# Designing a minibinder against a NifX-family protein

The surface our binder covers is made mostly of loops, with a few strand and helix residues at its edges. It belongs to a predicted Fe-Mo cluster-binding protein of the NifX family from Marinitoga, and the sequence may be just one domain of that protein.

Target sequence: MKIAIPLIENLGEDSRISEHFGHAPYFGFINLKEDKNYDLNIIKNPLMEHSPGEVPAYLHENGVNLLIAKGIGGRAITFFEQLGIQVIRGANGKVKEIMEALKENMLKDREYKVKEHFHEHVNHDCKNH

Starting binder, 63 residues: SLDEFIDSLTAEELKAFVKILWEAIQNSDGLSEEYRFWLADLYERFLNAYKEKDPEYDDWDFN

Predicted complex (target, then binder):
């Protein structure tokens, strides 16, 4: 699975997510493996100024399946979804922290699904980290 | 204060700073990590101020 994270800097895993996905100076491209390990490649965003749809198209051309964003609106989400790119909104912090949180949620979702088959667990959306 | 300086700028002046800071960030490999953190913070502050002051800015990212 290939993930894009818009970044305000290039400091490897210490890079912070940008508040503005379309005006981020960098993109972090992440290949997330089945064992939850990942590779990170940070590149300069070539689209300093852009029209609606250009950033989604750029990420689609780079094989992105998932965008993790801090802030993003419904019009932009529609463009991403039309290209088959899922969006996680409301992320914050550094790449390392974001990927740790994603990994925790994937493990918790798997445990939740097992519990739903055998238990009455009611609310995974209220989990804190 | 820096906030007072930023607030005093026109939308056109803010846009110019945003372009300068974008280029500075993308060419910052020779700077310390601390200066790169600071430069990135500065960019987002100017970008946010520009978006607030430009009545013709189409913020499709957030709409």
């Amino acid at each position: 699975m290939k993930i894009a994270i818009p970044l305000i800097e290039n400091l490897g895993e210490d890079s912070r997510i940008s508040e503005h996905f379309g005006h981020a100076p960098y993109f972090g491209f992440i290949n997330l493996k089945e064992d939850k390990n990942y590779d990170l490649n940070i590149i300069k965003n070539p689209l300093m100024e852009h029209s609606p749809g250009e950033v989604p198209a750029y990420l689609h051309e780079n094989g992105v399946n998932l965008l993790i964003a801090k802030g993003i609106g419904g019009r932009a989400i529609t463009f991403f979804e039309q290209l088959g790119i899922q969006v996680i909104r409301g992320a914050n912090g550094k790449v390392k922290e974001i990927m740790e949180a994603l990994k925790e949620n994937m493990l918790k979702d798997r445990e939740y699904k097992v519990k739903e088959h055998f238990h009455e667990h009611v609310n995974h959306d209220c989990k804190n980290h | 204060s820096l906030d007072e300086f930023i607030d005093s700028l026109t939308a056109e002046e803010l846009k110019a700073f945003v372009k300068i800071l974008w280029e500075a960030i993308q060419n910052s490999d020779g700077l310390s990590e601390e200066y790169r953190f600071w430069l990135a913070d500065l960019y987002e502050r100017f970008l946010n101020a520009y978006k607030e002051k430009d009545p013709e800015y189409d913020d499709w990212d957030f709409n």

All structures and effects on binding here are a model's predictions, not measured results.

The binder's second helix lies against target P25, Y26 and the stretch from K44 to E49. Its third helix runs past target I8, L11 and R16 toward H20 and H23, and its tail reaches the region around target P52 and R75. Each round alters binder residues in the parent sequence, the best design so far. Changes carry forward only when they improve on it.

## 1. D7E

Predicted binding by the D7E variant resembles that of the parent sequence. Position 7 lies in the first helix, and neither acid makes steady contact with the target. Elsewhere, binder D58 loses its salt bridge to target R75 at no apparent cost.

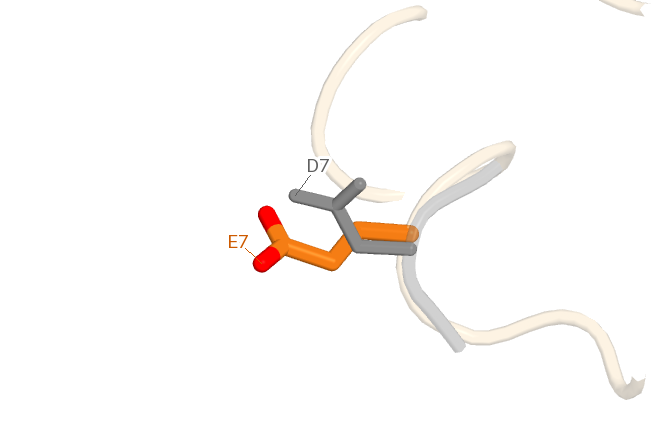
D7E has no target residue near enough to draw; in close-ups the old side chain is gray, the new one orange and target residues blue. Here and below, any dashes link polar atoms that lie close in one sampled model; the text goes by what most predictions agree on, which may be fewer bonds.

## 2. W60Y

The takeaway for W60Y is that predicted binding holds steady. In the tail, tryptophan rests against target P52, P56, R75, A76 and F79, whereas tyrosine only grazes F21, G73 and A76. The contacts do not explain why giving up so much packing costs so little.

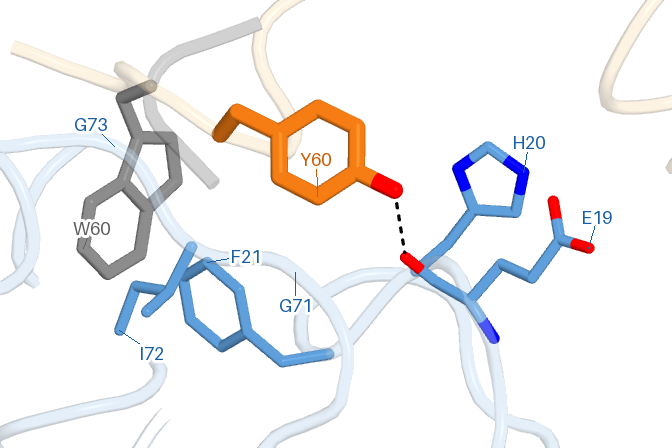
W60Y, with the old binder laid onto the new pose, near target E19, H20, F21 and G71 to G73.

## 3. K19R, Q26N, K51F, Y57A

Per the model, binding moves downward after K19R, Q26N, K51F and Y57A. R19 preserves lysine's contacts with target M48 and E49. The shorter N26 still reaches target K44 but loses glutamine's hydrogen bonds to the backbone of P25 and N45. F51 touches target H20 and H23 without lysine's hydrogen bond to H20, and A57 gives up a faint contact with H23. The tail also loosens from target R75. Lost hydrogen bonds are a plausible cause, but no change is isolated.

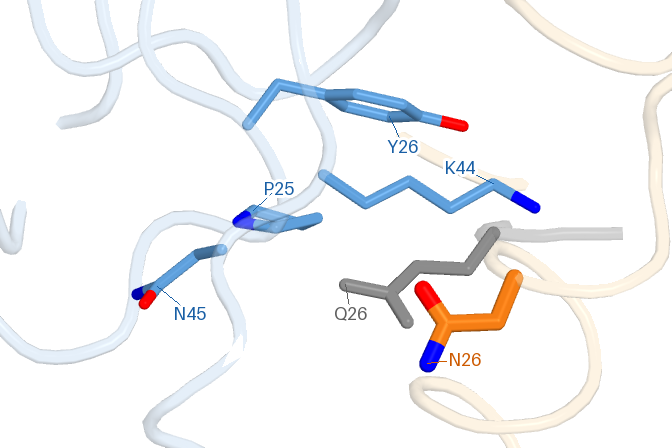
Q26N beside target P25, Y26, K44 and N45.

## 4. Q26M, Y43M

With Q26M and Y43M, the interface is predicted to bind worse, and the model cannot place the binder reliably. In the parent sequence, both side chains hydrogen-bond to target backbone: Q26 from the second helix to P25 and N45, and Y43 from the third to H23. Methionine cannot donate such bonds, so either change could be responsible.

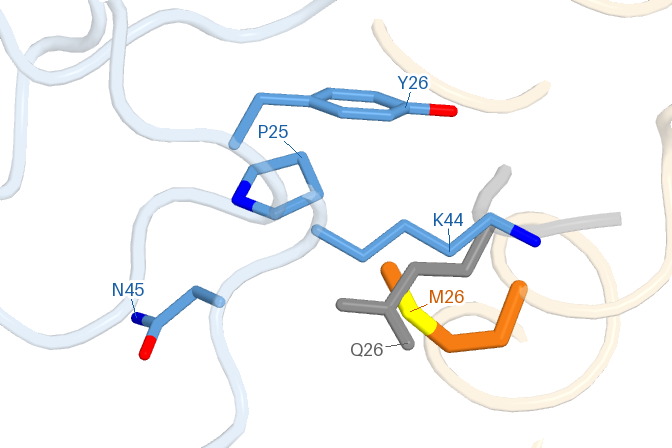
Q26M with target P25, Y26, K44 and N45.

## 5. Y43E

Against the target, Y43E makes for a far worse predicted binder, with no trustworthy pose. Tyrosine lays its ring against target P25 as well as bonding to the H23 backbone. Glutamate is shorter, charged and lacks the ring, so it probably does neither job.

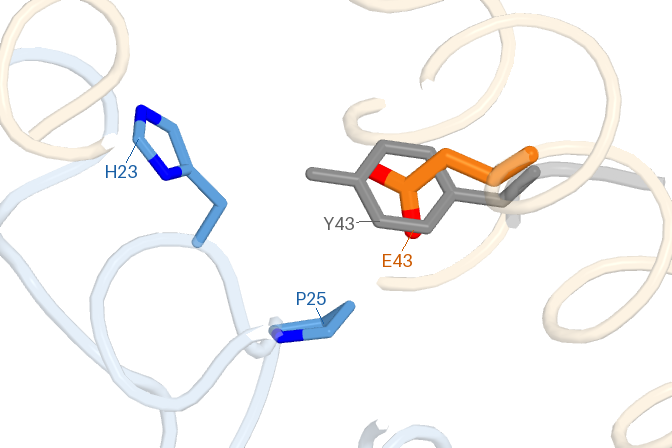
Y43E, laid onto the earlier design's pose, near target H23 and P25.

## 6. K51R

Computed binding by the K51R variant matches that of the parent sequence. Late in the third helix, arginine still leans on target H20 but drops lysine's hydrogen bond to it. That bond appears dispensable.

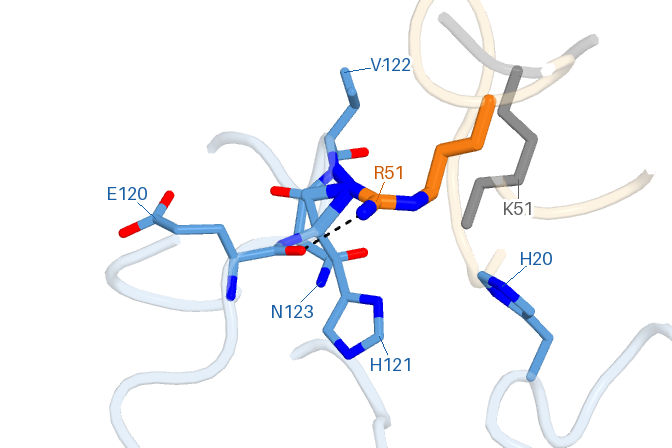
K51R with target H20 and E120 to N123.

## 7. R36A

For R36A, the takeaway is that modelled binding stays about level. This third-helix arginine hydrogen-bonds to the backbone of target N10, while alanine contacts L11 instead. Either the bond is worth little or the new packing offsets its loss.

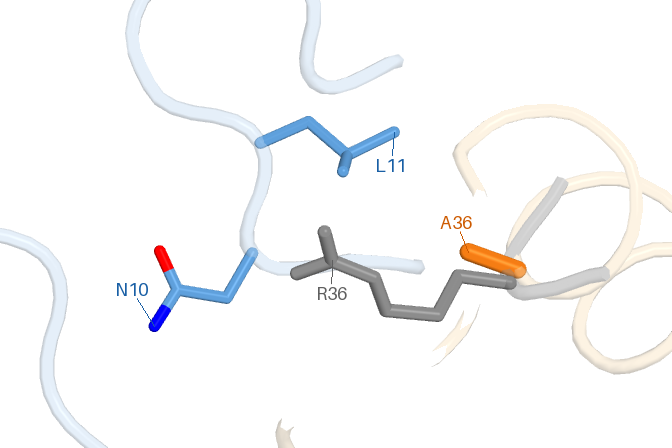
R36A beside target N10 and L11.

## 8. I25T, E44L, W60F, D61P

Per the model, binding falls steeply after I25T, E44L, W60F and D61P, and the binder's placement becomes uncertain. Threonine offers less nonpolar surface than I25, which sits against target P25 and Y26. Leucine cannot make E44's hydrogen bonds to target S18 and E19. In the tail, phenylalanine shrinks the ring at 60, and proline removes the backbone NH at 61, where aspartate's backbone pairs with target G73. Any of these could contribute.

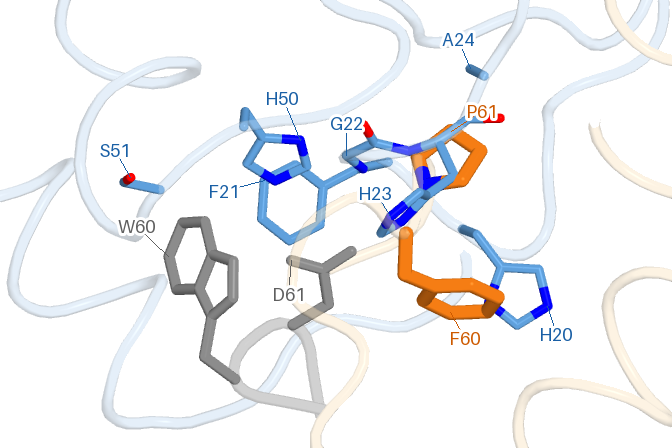
W60F and D61P, laid onto the earlier design's pose, near target H20 to A24, H50 and S51.

## 9. Q26K, A40L

For the variant with Q26K and A40L, the interface is expected to bind far worse, and no dependable pose emerges. Lysine replaces glutamine's amide with a positive charge beside target K44. In the third helix, A40 fits against target I8, where leucine may be too bulky. This round cannot separate the two effects.

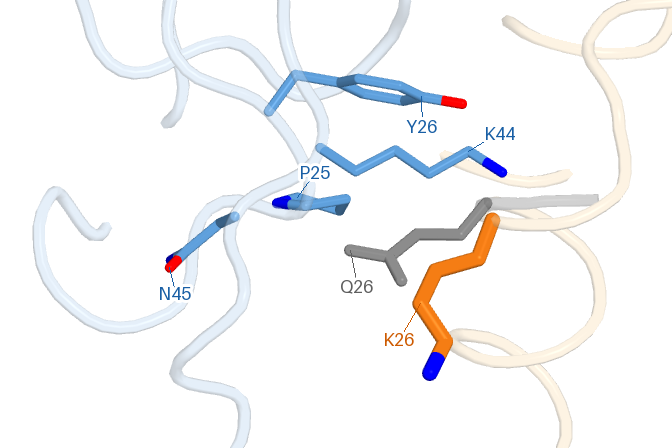
Q26K, laid onto the earlier design's pose, near target P25, Y26, K44 and N45.

## 10. W60L, D61Y

Together, W60L and D61Y make for a better predicted binder. Leucine covers tryptophan's largely nonpolar patch, adds target F21 and hydrogen-bonds through its backbone to H50. Y61 trades aspartate's contacts with target F21, G22 and G73 for packing against P52. Elsewhere, binder Y57 engages target H20 and H23, and binder D29 pairs with target K44, while binder F62 leaves H20 and G71.

The tail seems to find a better fit, though neither change can take sole credit. Both enter the parent sequence.

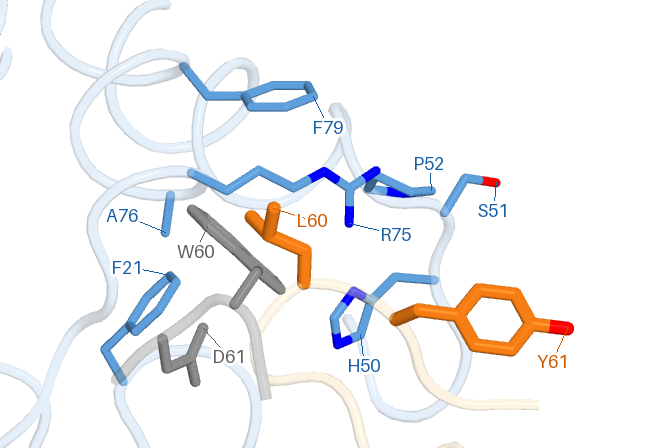
W60L and D61Y, with the old binder laid onto the new pose, among target F21, H50, S51, P52, R75, A76 and F79.

## 11. I25T, E33L, F37N, D59K

Predicted binding by the variant with I25T, E33L, F37N and D59K trails far behind that of the parent sequence, and its pose is unreliable. The replaced residues all supply packing: I25 against target P25 and Y26, E33 against L11, F37 against L11 and R16, and D59 against F21. I25T has now appeared in two large predicted losses, which makes it a suspect, though it is never tested alone.

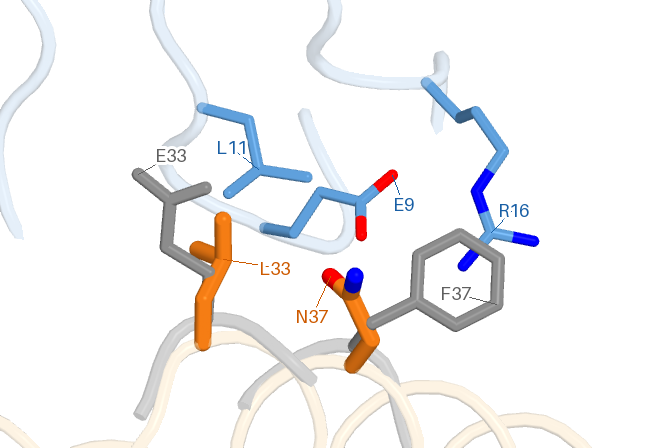
F37N and E33L near target E9, L11 and R16.

## 12. W22L, D58S

The takeaway for W22L with D58S is that predicted binding deteriorates. From the second helix, W22 spans target H23, A24, P25, N45, L47 and M48, but leucine reaches only P25 and M48. In the tail, serine loses aspartate's salt bridge to target R75 and backbone bond to H23. That bridge vanished harmlessly in round 1, so the smaller side chain at 22 is the likelier cause.

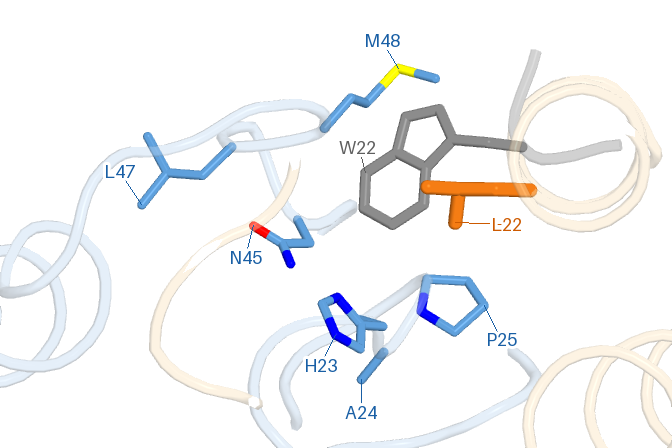
W22L with target H23, A24, P25, N45, L47 and M48.

## 13. R36P

Per the model, binding declines after R36P. The bond to target N10 goes, the pose shifts, and binder E33 and F37 lose their packing against target L11 and R16. Since alanine is tolerated here, proline probably does its harm by distorting the helix.

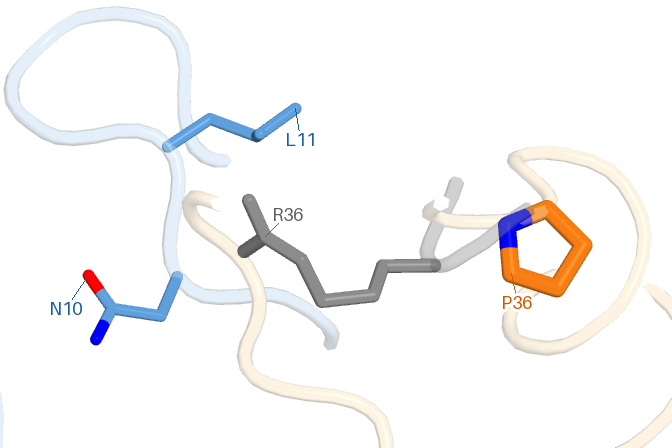
R36P beside target N10 and L11.

## 14. E23R

For the E23R variant, the interface is predicted to bind better. Glutamate at this second-helix position has no steady partner, whereas arginine reaches target M48. Its long side chain may add useful packing, and reversing the charge may suit nearby target E49, although no salt bridge appears. R23 joins the parent sequence.

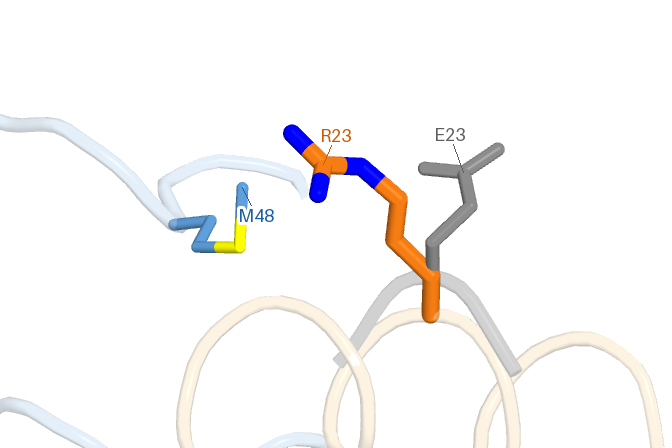
E23R next to target M48.

## 15. E44R

Against the target, E44R makes for a far worse binder in the model. Glutamate hydrogen-bonds to target S18 and the E19 backbone, despite lying near E19's negative charge. Arginine touches target I8 and E19 but loses those bonds and brings positive charge close to R16. Removing one apparent repulsion thus seems to create another while sacrificing well-placed hydrogen bonds.

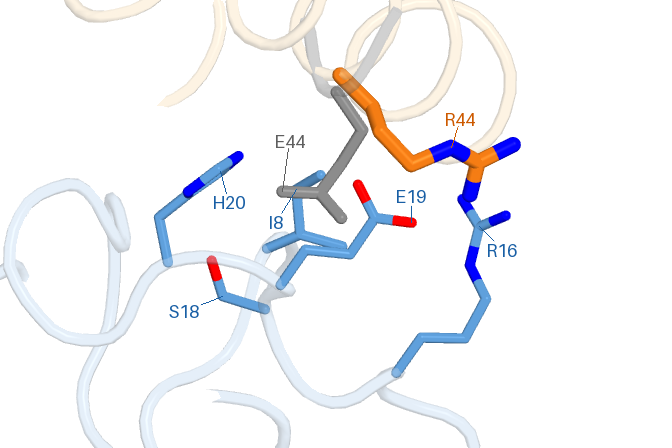
E44R among target I8, R16, S18, E19 and H20.

## 16. D3E, K15R, F37R, K51I

Predicted binding by the variant with D3E, K15R, F37R and K51I surpasses that of the parent sequence. Position 3 stays clear of the target. R15 forms a salt bridge with target E49, where lysine had no steady partner. R37 keeps phenylalanine's backbone bond to target R16 and adds a salt bridge to E9 and a hydrogen bond to the D14 backbone, despite nearby positive charges on R16 and K94. I51 retains contact with target H20, and the backbone of binder L60 now bonds to target G74 and R75.

The new charge pairs are a reasonable explanation, but their shares are unknown. All four changes carry forward.

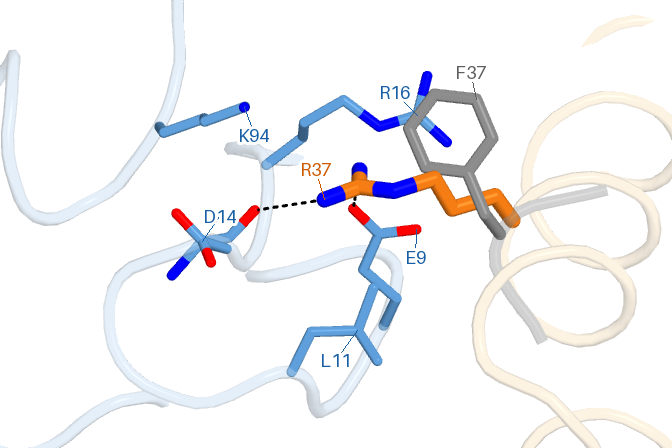
F37R among target E9, L11, D14, R16 and K94.

## 17. Q26K

The takeaway for Q26K on its own is that modelled binding weakens. Lysine keeps the contacts with target K44 and N45 but loses the hydrogen bond to the P25 backbone. Binder R15 and R37 also lose polar contacts. Asparagine missed P25 too, suggesting that this site favors both glutamine's length and its amide.

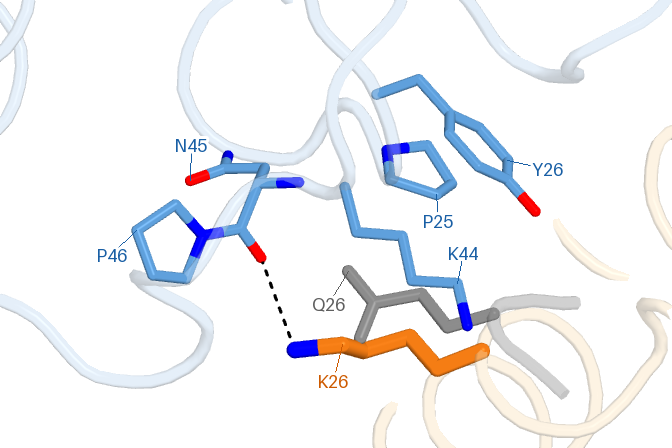
Q26K with target P25, Y26, K44, N45 and P46.

## 18. W22H

Per the model, binding drops sharply after W22H. Like leucine, histidine reaches only target P25 and M48, and the tail also loses its backbone bonds from L60 to target G74 and R75. A small, polar ring seems a poor substitute for tryptophan's broad surface.

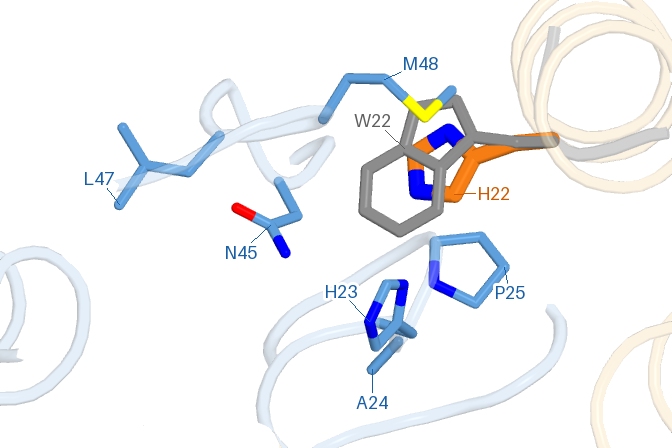
W22H with target H23, A24, P25, N45, L47 and M48.

## 19. E33A

For the E33A variant, the interface is predicted to bind much as before. Alanine only brushes target L11, which glutamate rested against, but binder R36 picks up that contact. Binder R37 loses its links to target E9 and D14 without evident penalty, which cautions against crediting them too heavily in round 16.

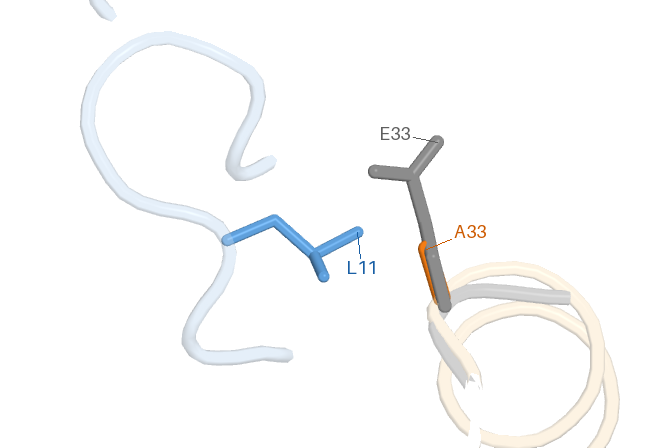
E33A beside target L11.

## What this target wants from a binder

The best design comes from round 16 and carries D3E, K15R, E23R, F37R, K51I, W60L and D61Y. It is predicted to bind far better than the starting binder, with a confidently modelled interface.

Final sequence: SLEEFIDSLTAEELRAFVKILWRAIQNSDGLSEEYRRWLADLYERFLNAYIEKDPEYDDLYFN

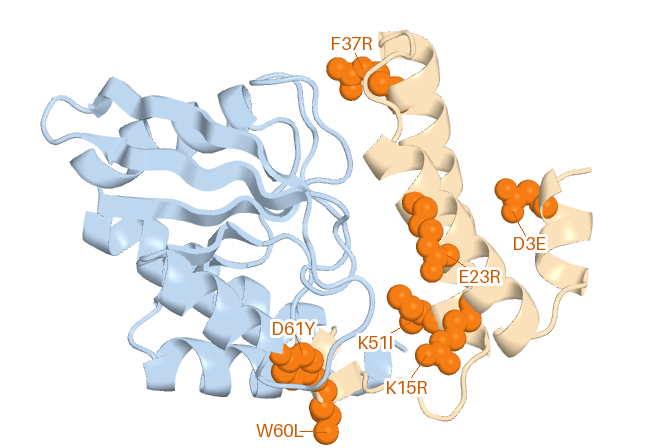
The whole final complex, with the target pale blue, the binder pale orange and side chains that differ from the start as orange spheres.

The predictions favor four anchors on the binder. Position 22 wants a large aromatic, tryptophan, across the surface around target P25 and M48. Position 26 wants glutamine to reach the target backbone, position 43 tyrosine against target H23 and P25, and position 44 glutamate by target S18 and E19. Keeping nonpolar I25 and small A40 is prudent, though the evidence comes only from combined changes.

In the tail, the predictions favor L60 with Y61. In the final model, the tyrosine covers target F21, P52, R75, A76 and F79, while the leucine bonds through its backbone. Arginine is favored at 23, although its M48 contact does not persist in that model, and more tentatively at 15 and 37, facing target E49 and E9. Positions 7, 33, 36 and 51 tolerate some variation.

The predictions disfavor smaller side chains at 22, lysine at 26, an acid at 43, positive charge at 44 and proline at 36 within the third helix.